# Fitting a helical minibinder to a Rap1a domain

A protein surface that mixes greasy and charged side chains poses a double problem: a binder has to cover the hydrocarbon without stranding polar groups away from water. The target here, a Rap1a immunity protein domain-containing protein from Paraglaciecola, offered such a surface, with leucines, alanines and aromatic rings spread over helices and strands among acidic and basic residues.

Target sequence: MSKYMKYMLIGMVLISFSNHGVQTPDERSLSTALTAAAAMVNKSAPQMLDEETRLDSAATFRNFIIYNNTMVNYSAEQLDITLFDPLIQESVIAPLCSNEKLSGFIELGVVMVYRYLGKNGAFITELSKDMATCNEAK

Starting minibinder, 64 residues long: MSSKRKRLRKALKSNGIDGISEEVLDKLESIFSVGDDFVEFIKTQHRKAIKALFSAIIKKKKKK

Here is the predicted structure of the unmutated complex.
């Protein structure tokens, strides 16, 4: 057996150790549960959250759940994002840690994403919260 | 076993996921259960906050 054959076998073992990108069973289980939760939201979508905001859909990816919203009365150009983003952060994102019903999201490390489109479908902004950071409160 | 837990098991099984411990199922069920309840909560928070915020933002842009 040549010494080159020995090196090819070592290389194959190293490739096997590099499979860190494979989704674990826990990640698949969380993604499946989030997708099931999003499907329940989507059965009732589209629905108005308030007079300005329509929830269009929920989407999932790995440990992310994305709520897609449309501001139905205004285009993206009519909204000043430098004012809009901080106000949504304070009114929608910040209260998430205090909601007892989201304890599972905190424990399982769900990332909640809120996307906003203007009335013509143009992107306004998105904000996210890594719910595990709720446990890092001081 | 609740109907939500049965539906969660069905979804996991349909995706080829078996052997989930009861502890993991309890955590996953809390995510599944929040789907409907969370929409009602977020509805309330959005209505109050967004209405006030948009009124202020749009009023600034429409000043003569």
């Amino acid at each position: 057996m040549s010494k080159y054959m020995k090196y090819m076998l070592i290389g194959m073992v190293l490739i096997s150790f590099s499979n860190h990108g494979v989704q674990t069973p826990d990640e698949r289980s969380l993604s499946t549960a989030l997708t099931a939760a999003a499907a329940m939201v989507n059965k009732s979508a589209p629905q108005m959250l308030d007079e300005e905001t329509r929830l269009d859909s929920a989407a999932t990816f790995r440990n992310f759940i994305i709520y897609n919203n449309t501001m139905v009365n205004y285009s993206a150009e009519q909204l000043d994002i430098t004012l809009f983003d901080p106000l949504i952060q304070e009114s929608v994102i910040a209260p998430l840690c205090s909601n007892e019903k989201l304890s599972g999201f905190i424990e399982l490390g769900v990332v909640m994403v809120y996307r906003y489109l203007g009335k013509n479908g143009a992107f306004i902004t998105e904000l996210s919260k890594d719910m595990a950071t709720c446990n890092e409160a001081k | 076993m609740s109907s939500k837990r049965k539906r969660l098991r069905k979804a996991l099984k349909s995706n080829g996921i078996d052997g989930i411990s009861e502890e993991v199922l309890d955590k996953l069920e809390s995510i599944f259960s929040v789907g409907d309840d969370f929409v009602e909560f977020i509805k309330t928070q959005h209505r109050k906050a967004i209405k006030a915020l948009f009124s202020a933002i749009i009023k600034k842009k429409k000043k003569k």

Nothing was measured; every structure and outcome here was computed. A script chose the mutations, and each variant was compared with the baseline, the best design up to that point. Mutations were carried forward only when the variant ranked higher.

## I50F

I50F, in the binder's third helix, left predicted binding about the same. The isoleucine had rested against the target's Asp50, Glu52 and Met71. The larger phenylalanine kept Met71 and reached target Phe84, Leu87 and Ile88, natural partners for a ring. However, binder Arg47 lost its packing and backbone hydrogen bond with target Asp50, which may have offset the new contacts.

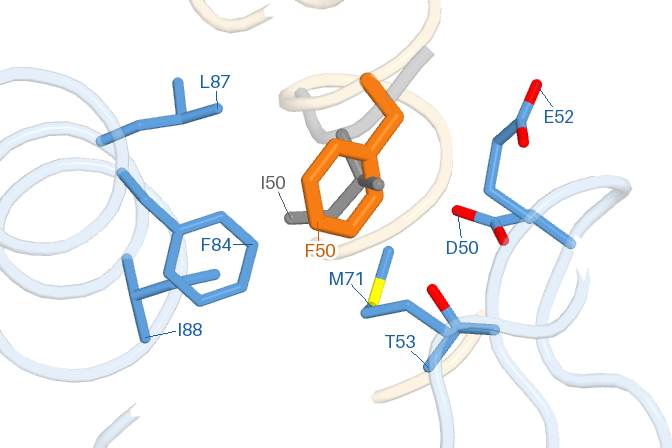
I50F, with the old side chain in gray, the new one in orange and target residues in blue, including Asp50, Met71, Phe84 and Leu87. Each close-up shows one of several predicted models, with close polar atoms joined by dashes; the text follows the consensus of the predictions, so the two can differ.

## I20L and K62L

Predicted affinity rose with I20L and K62L, and this variant became the baseline. Binder residue 20, in the loop after the first helix, only grazed target Ser29 before and after. Residue 62, at the end of the third helix, had no lasting contact in either form. Elsewhere, binder Lys60 gained a salt bridge to target Asp80, while binder Phe32 left target Met40. The contacts at the mutated positions did not explain the gain.

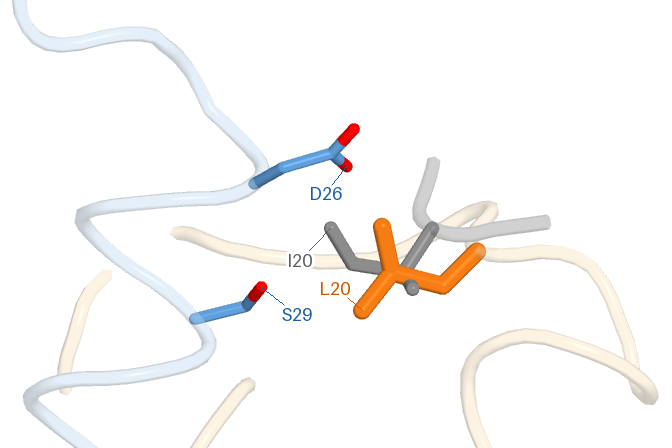
I20L beside target Asp26 and Ser29.

## L28Q and V39H

L28Q with V39H made a poorer predicted binder. Leu28, in the binder's second helix, had lain against target Ser29 and Ala33, while Val39 in the third just brushed target Gln47 and Leu49. The variant could not be placed reliably on the target. Burying a polar amide where leucine had been may have been costly, though the histidine could also have contributed.

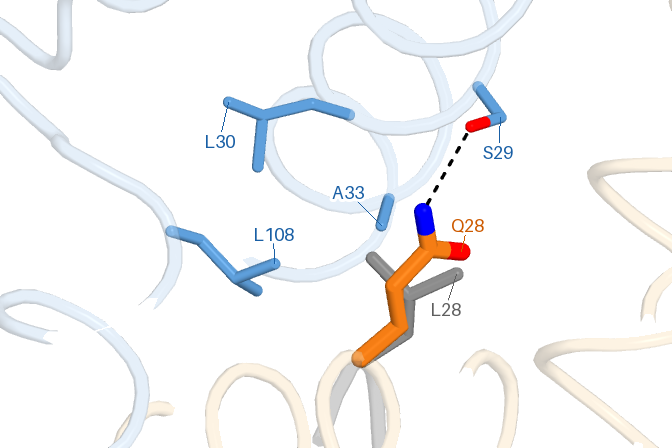
L28Q with target Ser29, Leu30, Ala33 and Leu108.

## I58M

The ranking held steady with I58M. Neither isoleucine nor methionine kept a consistent hold on the target from this spot late in the third helix, so the swap probably had little to act on. A new contact between binder Phe41 and target Pro95 brought no evident benefit.

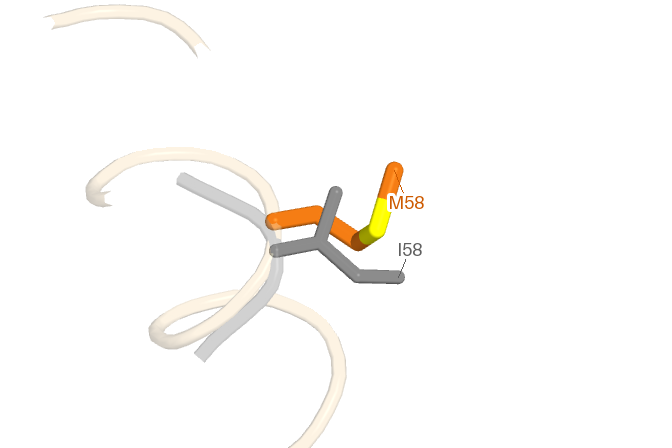
I58M, with no target residue near enough to draw.

## K43R and Q45N

Two third-helix mutations, K43R and Q45N, produced no clear change in predicted affinity. Arg43 kept the lysine's contact with target Leu49 and added hydrogen bonds to target Gln47 and the backbone of Met48. Asn45 stayed against target Val92 and also met target Ser91, bonding to its backbone. Hydrogen bonds near a surface replace bonds to water, which may be why these earned so little.

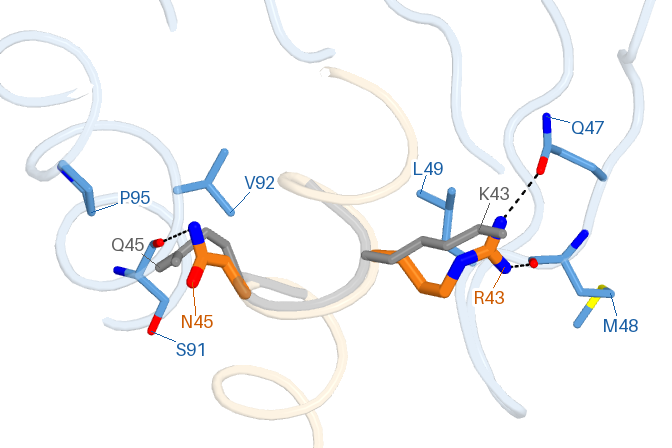
K43R and Q45N with target Gln47, Met48, Leu49, Ser91 and Val92.

## I17T and F38M

Predicted binding was weaker with I17T and F38M. Ile17, in the binder's loop, had leaned on target Arg28 and Ser29. Phe38, early in the third helix, had sat among target Tyr67, Leu102, Met112 and Tyr114. No dependable bound arrangement emerged for the variant. Either the smaller, polar threonine or the flexible methionine could have loosened the packing.

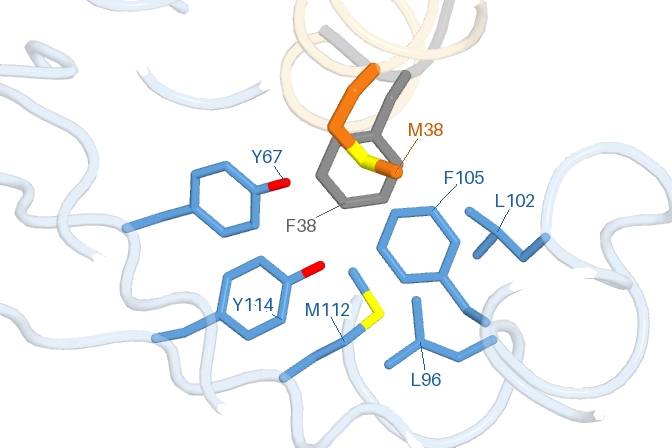
F38M among target Tyr67, Leu102, Met112 and Tyr114.

## F32Y and Q45E

The variant carrying F32Y and Q45E ranked level with the baseline. In the second helix, Phe32 had covered target Ala33 and Ala36, and tyrosine retained only Ala36. Glu45 touched target Val92 as glutamine had, and binder Val24 picked up target Pro25. Both replacements roughly preserved shape, which probably helped the site tolerate their extra polarity.

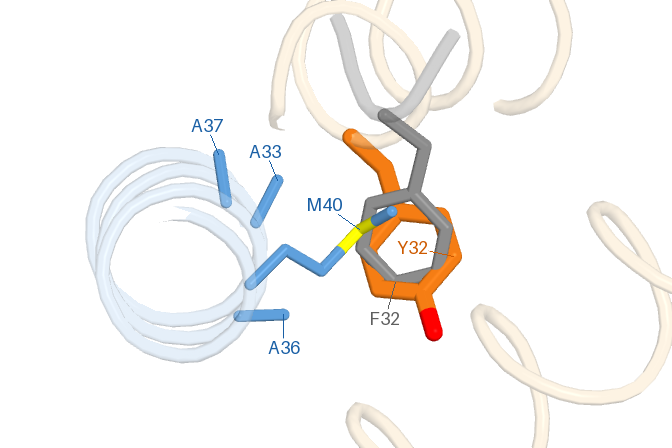
F32Y near target Ala33, Ala36, Ala37 and Met40.

## K27F

K27F caused a large predicted loss. Lys27, in the second helix, had lain against target Leu108, and with phenylalanine there the binder's position became uncertain. A leucine neighbor might seem to invite a ring, but lysine offers a slender, flexible hydrocarbon stem with a charged tip that can stay in water. The ring may have been too bulky, or the charge may have mattered near target Glu107.

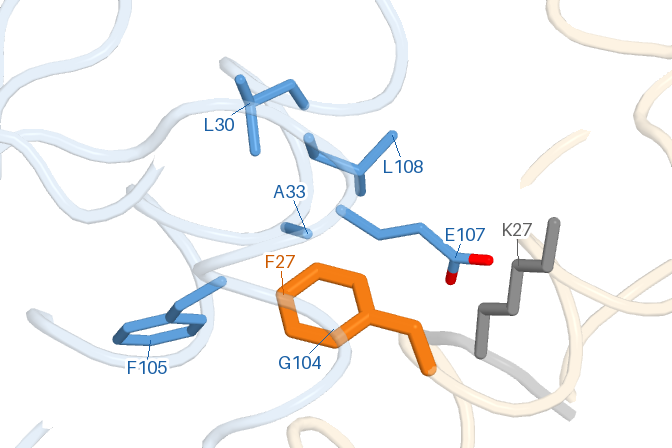
K27F with target Leu30, Phe105, Glu107 and Leu108.

## D37Q and F38L

Predicted affinity hardly moved with D37Q and F38L, near the start of the third helix. Gln37 replaced the aspartate's salt bridge to target Lys101 with a hydrogen bond. Leu38 only skimmed target Tyr67 and Leu102 and no longer reached Met112 or Tyr114. Meanwhile, binder Lys27 and Ile31 gained contacts with target Glu107 and Leu30, respectively, and binder Val34 lost target Leu102. In this combination, even a well-surrounded ring appeared dispensable.

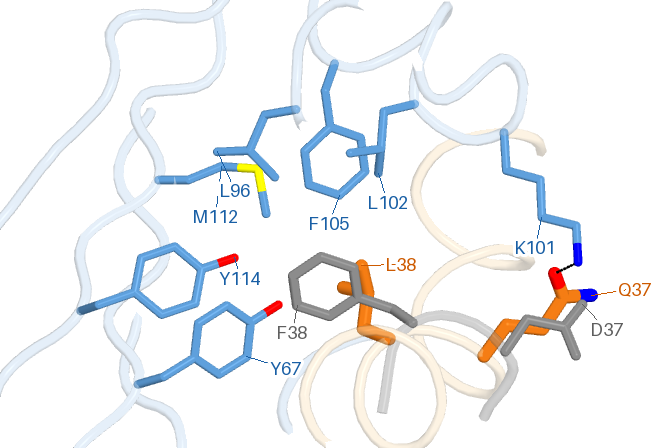
F38L and D37Q with target Tyr67, Lys101, Leu102, Met112 and Tyr114.

## F41Y and A49S

F41Y and A49S, both in the third helix, gave a comparable predicted binder. The ring at binder position 41 traded target Asn99 for Leu96, while serine, like alanine, made only glancing contact around target Leu87 and Ser91. Farther along, binder Ile57 gained target Leu79 and Phe84, and binder Ile58 met target Tyr74, without lifting the ranking.

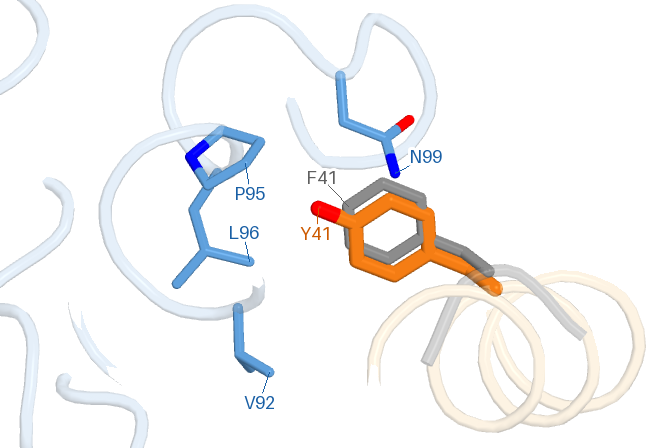
F41Y beside target Val92, Pro95, Leu96 and Asn99.

## D37E and I42Q

D37E and I42Q together delivered a predicted gain, and both third-helix mutations entered the baseline. Glu37 preserved the packing and salt bridge with target Lys101. Gln42 kept the isoleucine's contact with target Leu49 but gave up Tyr114. Binder Lys27 also gained target Glu107, while binder Val34 lost target Leu102. The longer acid may have reached its partner more comfortably, or the amide may have suited a partly wet site, but the contacts gave no clear explanation.

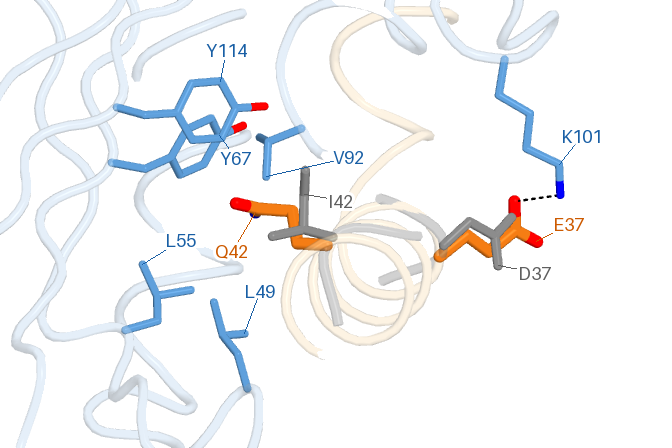
I42Q and D37E with target Leu49, Tyr67, Lys101 and Tyr114.

## R47Y and I50E

With R47Y and I50E in the third helix, predicted binding stayed much as it was. Tyr47 lost the backbone hydrogen bond that arginine had made to target Asp50. Where isoleucine had touched target Glu52, Glu50 sat close to the like charges of target Asp50, Glu51 and Glu52. New hydrogen bonds from binder Gln45 and Ala49 to target Val92 and Ser91 may have balanced that repulsion, along with some lost packing farther down the helix.

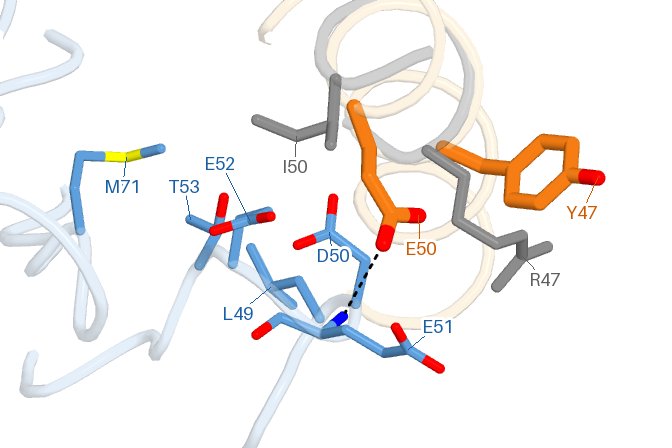
I50E and R47Y near target Asp50, Glu51 and Glu52.

## L28P and F32R

Predicted affinity fell sharply with L28P and F32R. Binder Leu28 had covered target Ser29, Leu30 and Ala33, and binder Phe32 had lain over target Ala36. The variant had no trustworthy docked position. Proline tends to break helices, and arginine brings a charge that an alanine surface cannot satisfy, so either could have unsettled the second helix.

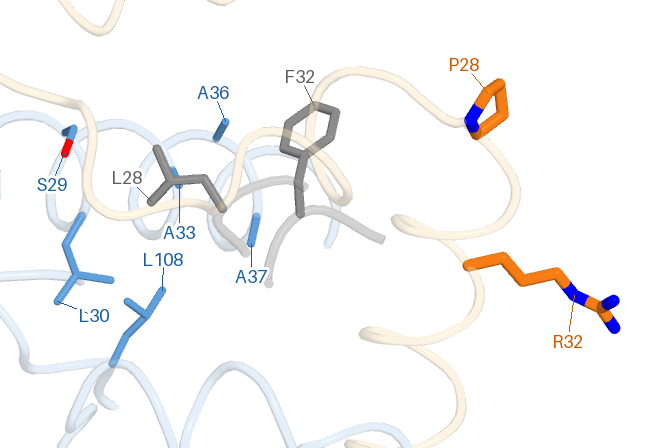
F32R and L28P, overlaid on the earlier design's pose, with target Ser29, Leu30, Ala33 and Ala36.

## S30E and I31W

The second-helix pair S30E and I31W ranked far lower than the baseline. Ser30 had been at the fringe of target Lys101 and Gly104, whereas Ile31 had nestled among target Ala33, Leu34, Gly104, Phe105 and Leu108. The modelled complex became too uncertain to read. Crowding by tryptophan in that snug pocket was a plausible cause, although the glutamate was never tested separately.

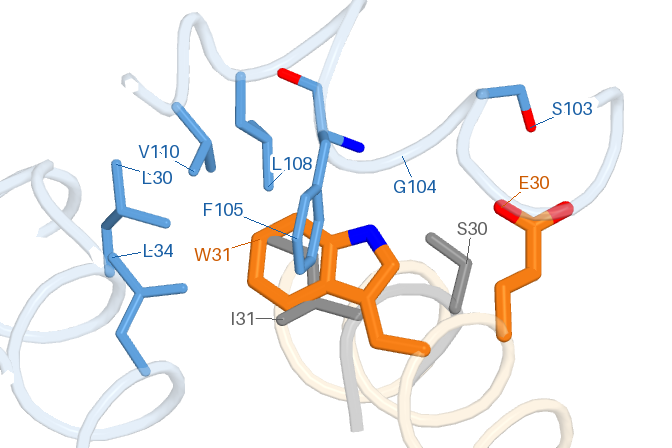
I31W and S30E with target Leu34, Gly104, Phe105 and Leu108.

## K61L

K61L made no appreciable difference to predicted affinity. Near the tip of the third helix, neither side chain engaged the target steadily, so leucine apparently had nothing to bury itself against. Elsewhere, binder His46 gained target Tyr114, while binder Glu37 and Gln45 lost packing against target Lys101 and Ser91.

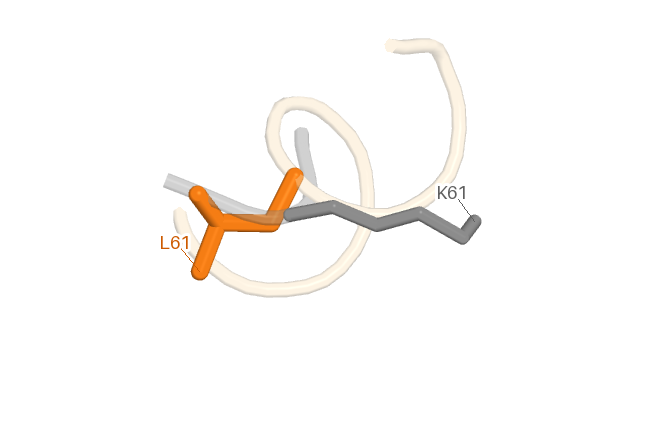
K61L, with no target residue within drawing distance.

## F38L and H46W

Combining F38L and H46W weakened predicted binding. Binder Phe38 had contacted target Tyr67, Leu102 and Met112. His46, midway along the third helix, had fitted among target Leu49, Val92 and Tyr116, hydrogen bonding to the tyrosine. The variant found no convincing placement. Because F38L had been tolerated alongside D37Q, the bulky tryptophan seemed the likelier cause, though that comparison involved a different baseline.

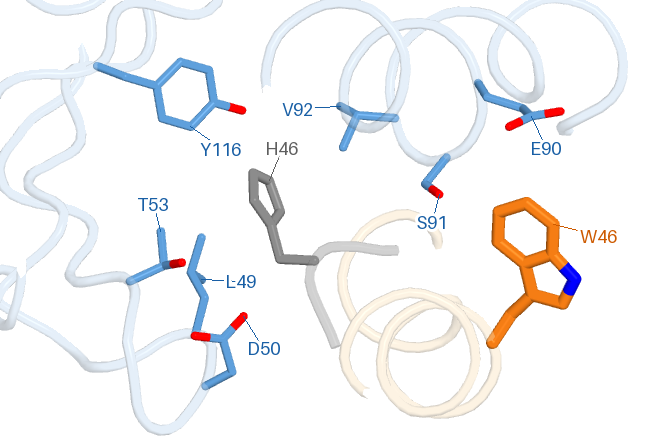
H46W, overlaid on the earlier design's pose, with target Leu49, Thr53, Val92 and Tyr116.

## V34G

V34G made a far better predicted binder and joined the baseline. At the end of the second helix, valine had touched target Phe105; glycine instead formed a backbone hydrogen bond to target Tyr67. Binder Ile31, Ser33 and Asp36 gained contacts with target Leu30, Lys101 and Met40, respectively, although binder Glu37 lost its salt bridge and binder Ile17 left target Ser29. Removing the side chain probably let the backbone approach more closely or turn more freely, reseating its neighbors.

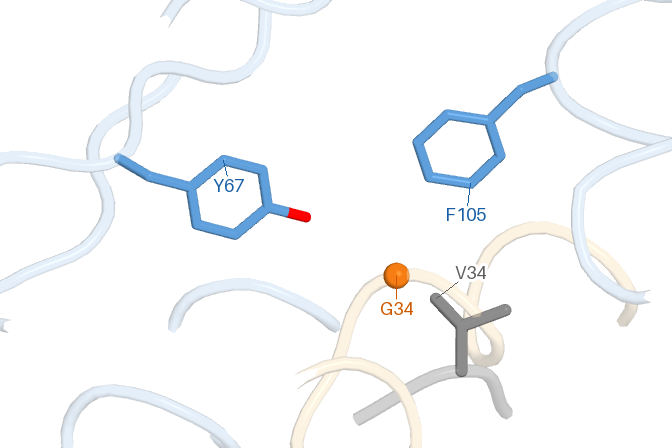
V34G, with the old binder overlaid on the new pose, beside target Tyr67 and Phe105.

## K43I and R47Q

Predicted binding was much weaker with K43I and R47Q in the third helix. Ile43 still met target Leu49, and Gln47, like arginine, only brushed target Asp50. Farther away, binder Ser33 lost its hydrogen bond and packing with target Lys101, and binder Ile31 left target Leu30, while binder Glu37 and Ile50 gained packing. Removing positive charges near an acidic stretch of the target might have hurt, but R47Y with I50E had been tolerated, and the local contacts did not explain so large a loss.

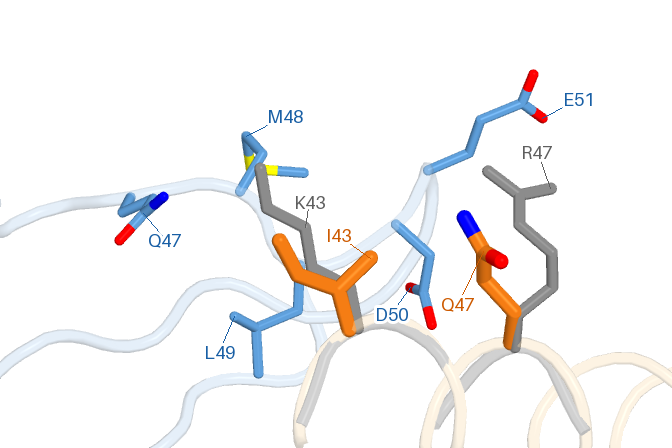
K43I and R47Q with target Gln47, Leu49, Asp50 and Glu51.

## The resulting design

The best design was the V34G variant, which also carried I20L, K62L, D37E and I42Q. It ranked far higher than the start, and its interface was predicted with confidence.

Final sequence: MSSKRKRLRKALKSNGIDGLSEEVLDKLESIFSGGDEFVEFQKTQHRKAIKALFSAIIKKKLKK

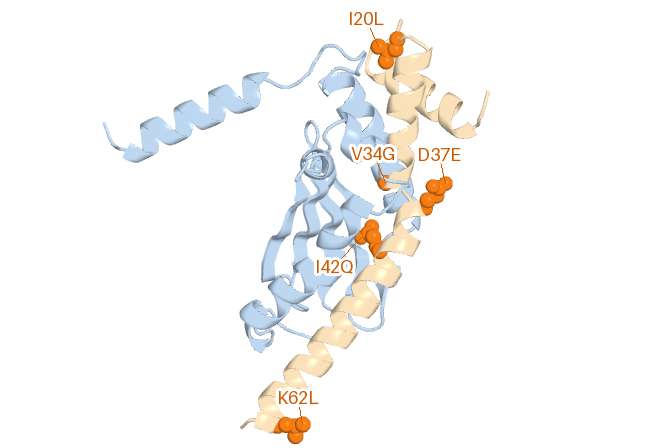
The whole final complex, with the target in pale blue, the binder in pale orange and side chains that differ from the start as orange spheres.

## What this target wants from a binder

Along the binder's second helix, the predictions favored medium-sized hydrophobic side chains: Leu28 against target Ser29 and Ala33, and Ile31 among target Leu34, Phe105 and Leu108. Either phenylalanine or tyrosine served at binder position 32. Lysine was preferred to phenylalanine at 27, where it ended up in a salt bridge with target Glu107. Glycine at 34, with its backbone bonded to target Tyr67, gave the only predicted gain traceable to a single mutation.

In the third helix, the favored design set His46 against target Tyr116, Phe38 in the hydrophobic patch around target Leu102, and Leu53 and Phe54 against target Leu87 and Tyr74. Glu37 and Gln42 were favored as a pair. Binder position 43 accepted lysine or arginine, and 38 accepted leucine in one setting, while 45, 50, 58 and 61 tolerated the changes tried.

The predictions argued against a ring at binder position 27. Less certainly, because the mutations came in pairs, they also discouraged glutamine or proline at 28, arginine at 32, tryptophan at 31 or 46, I17T with F38M, and removing the positive charges at 43 and 47 together. Extra bulk and extra side-chain hydrogen bonds were no reliable route to stronger predicted binding; the largest gain came from taking a side chain away.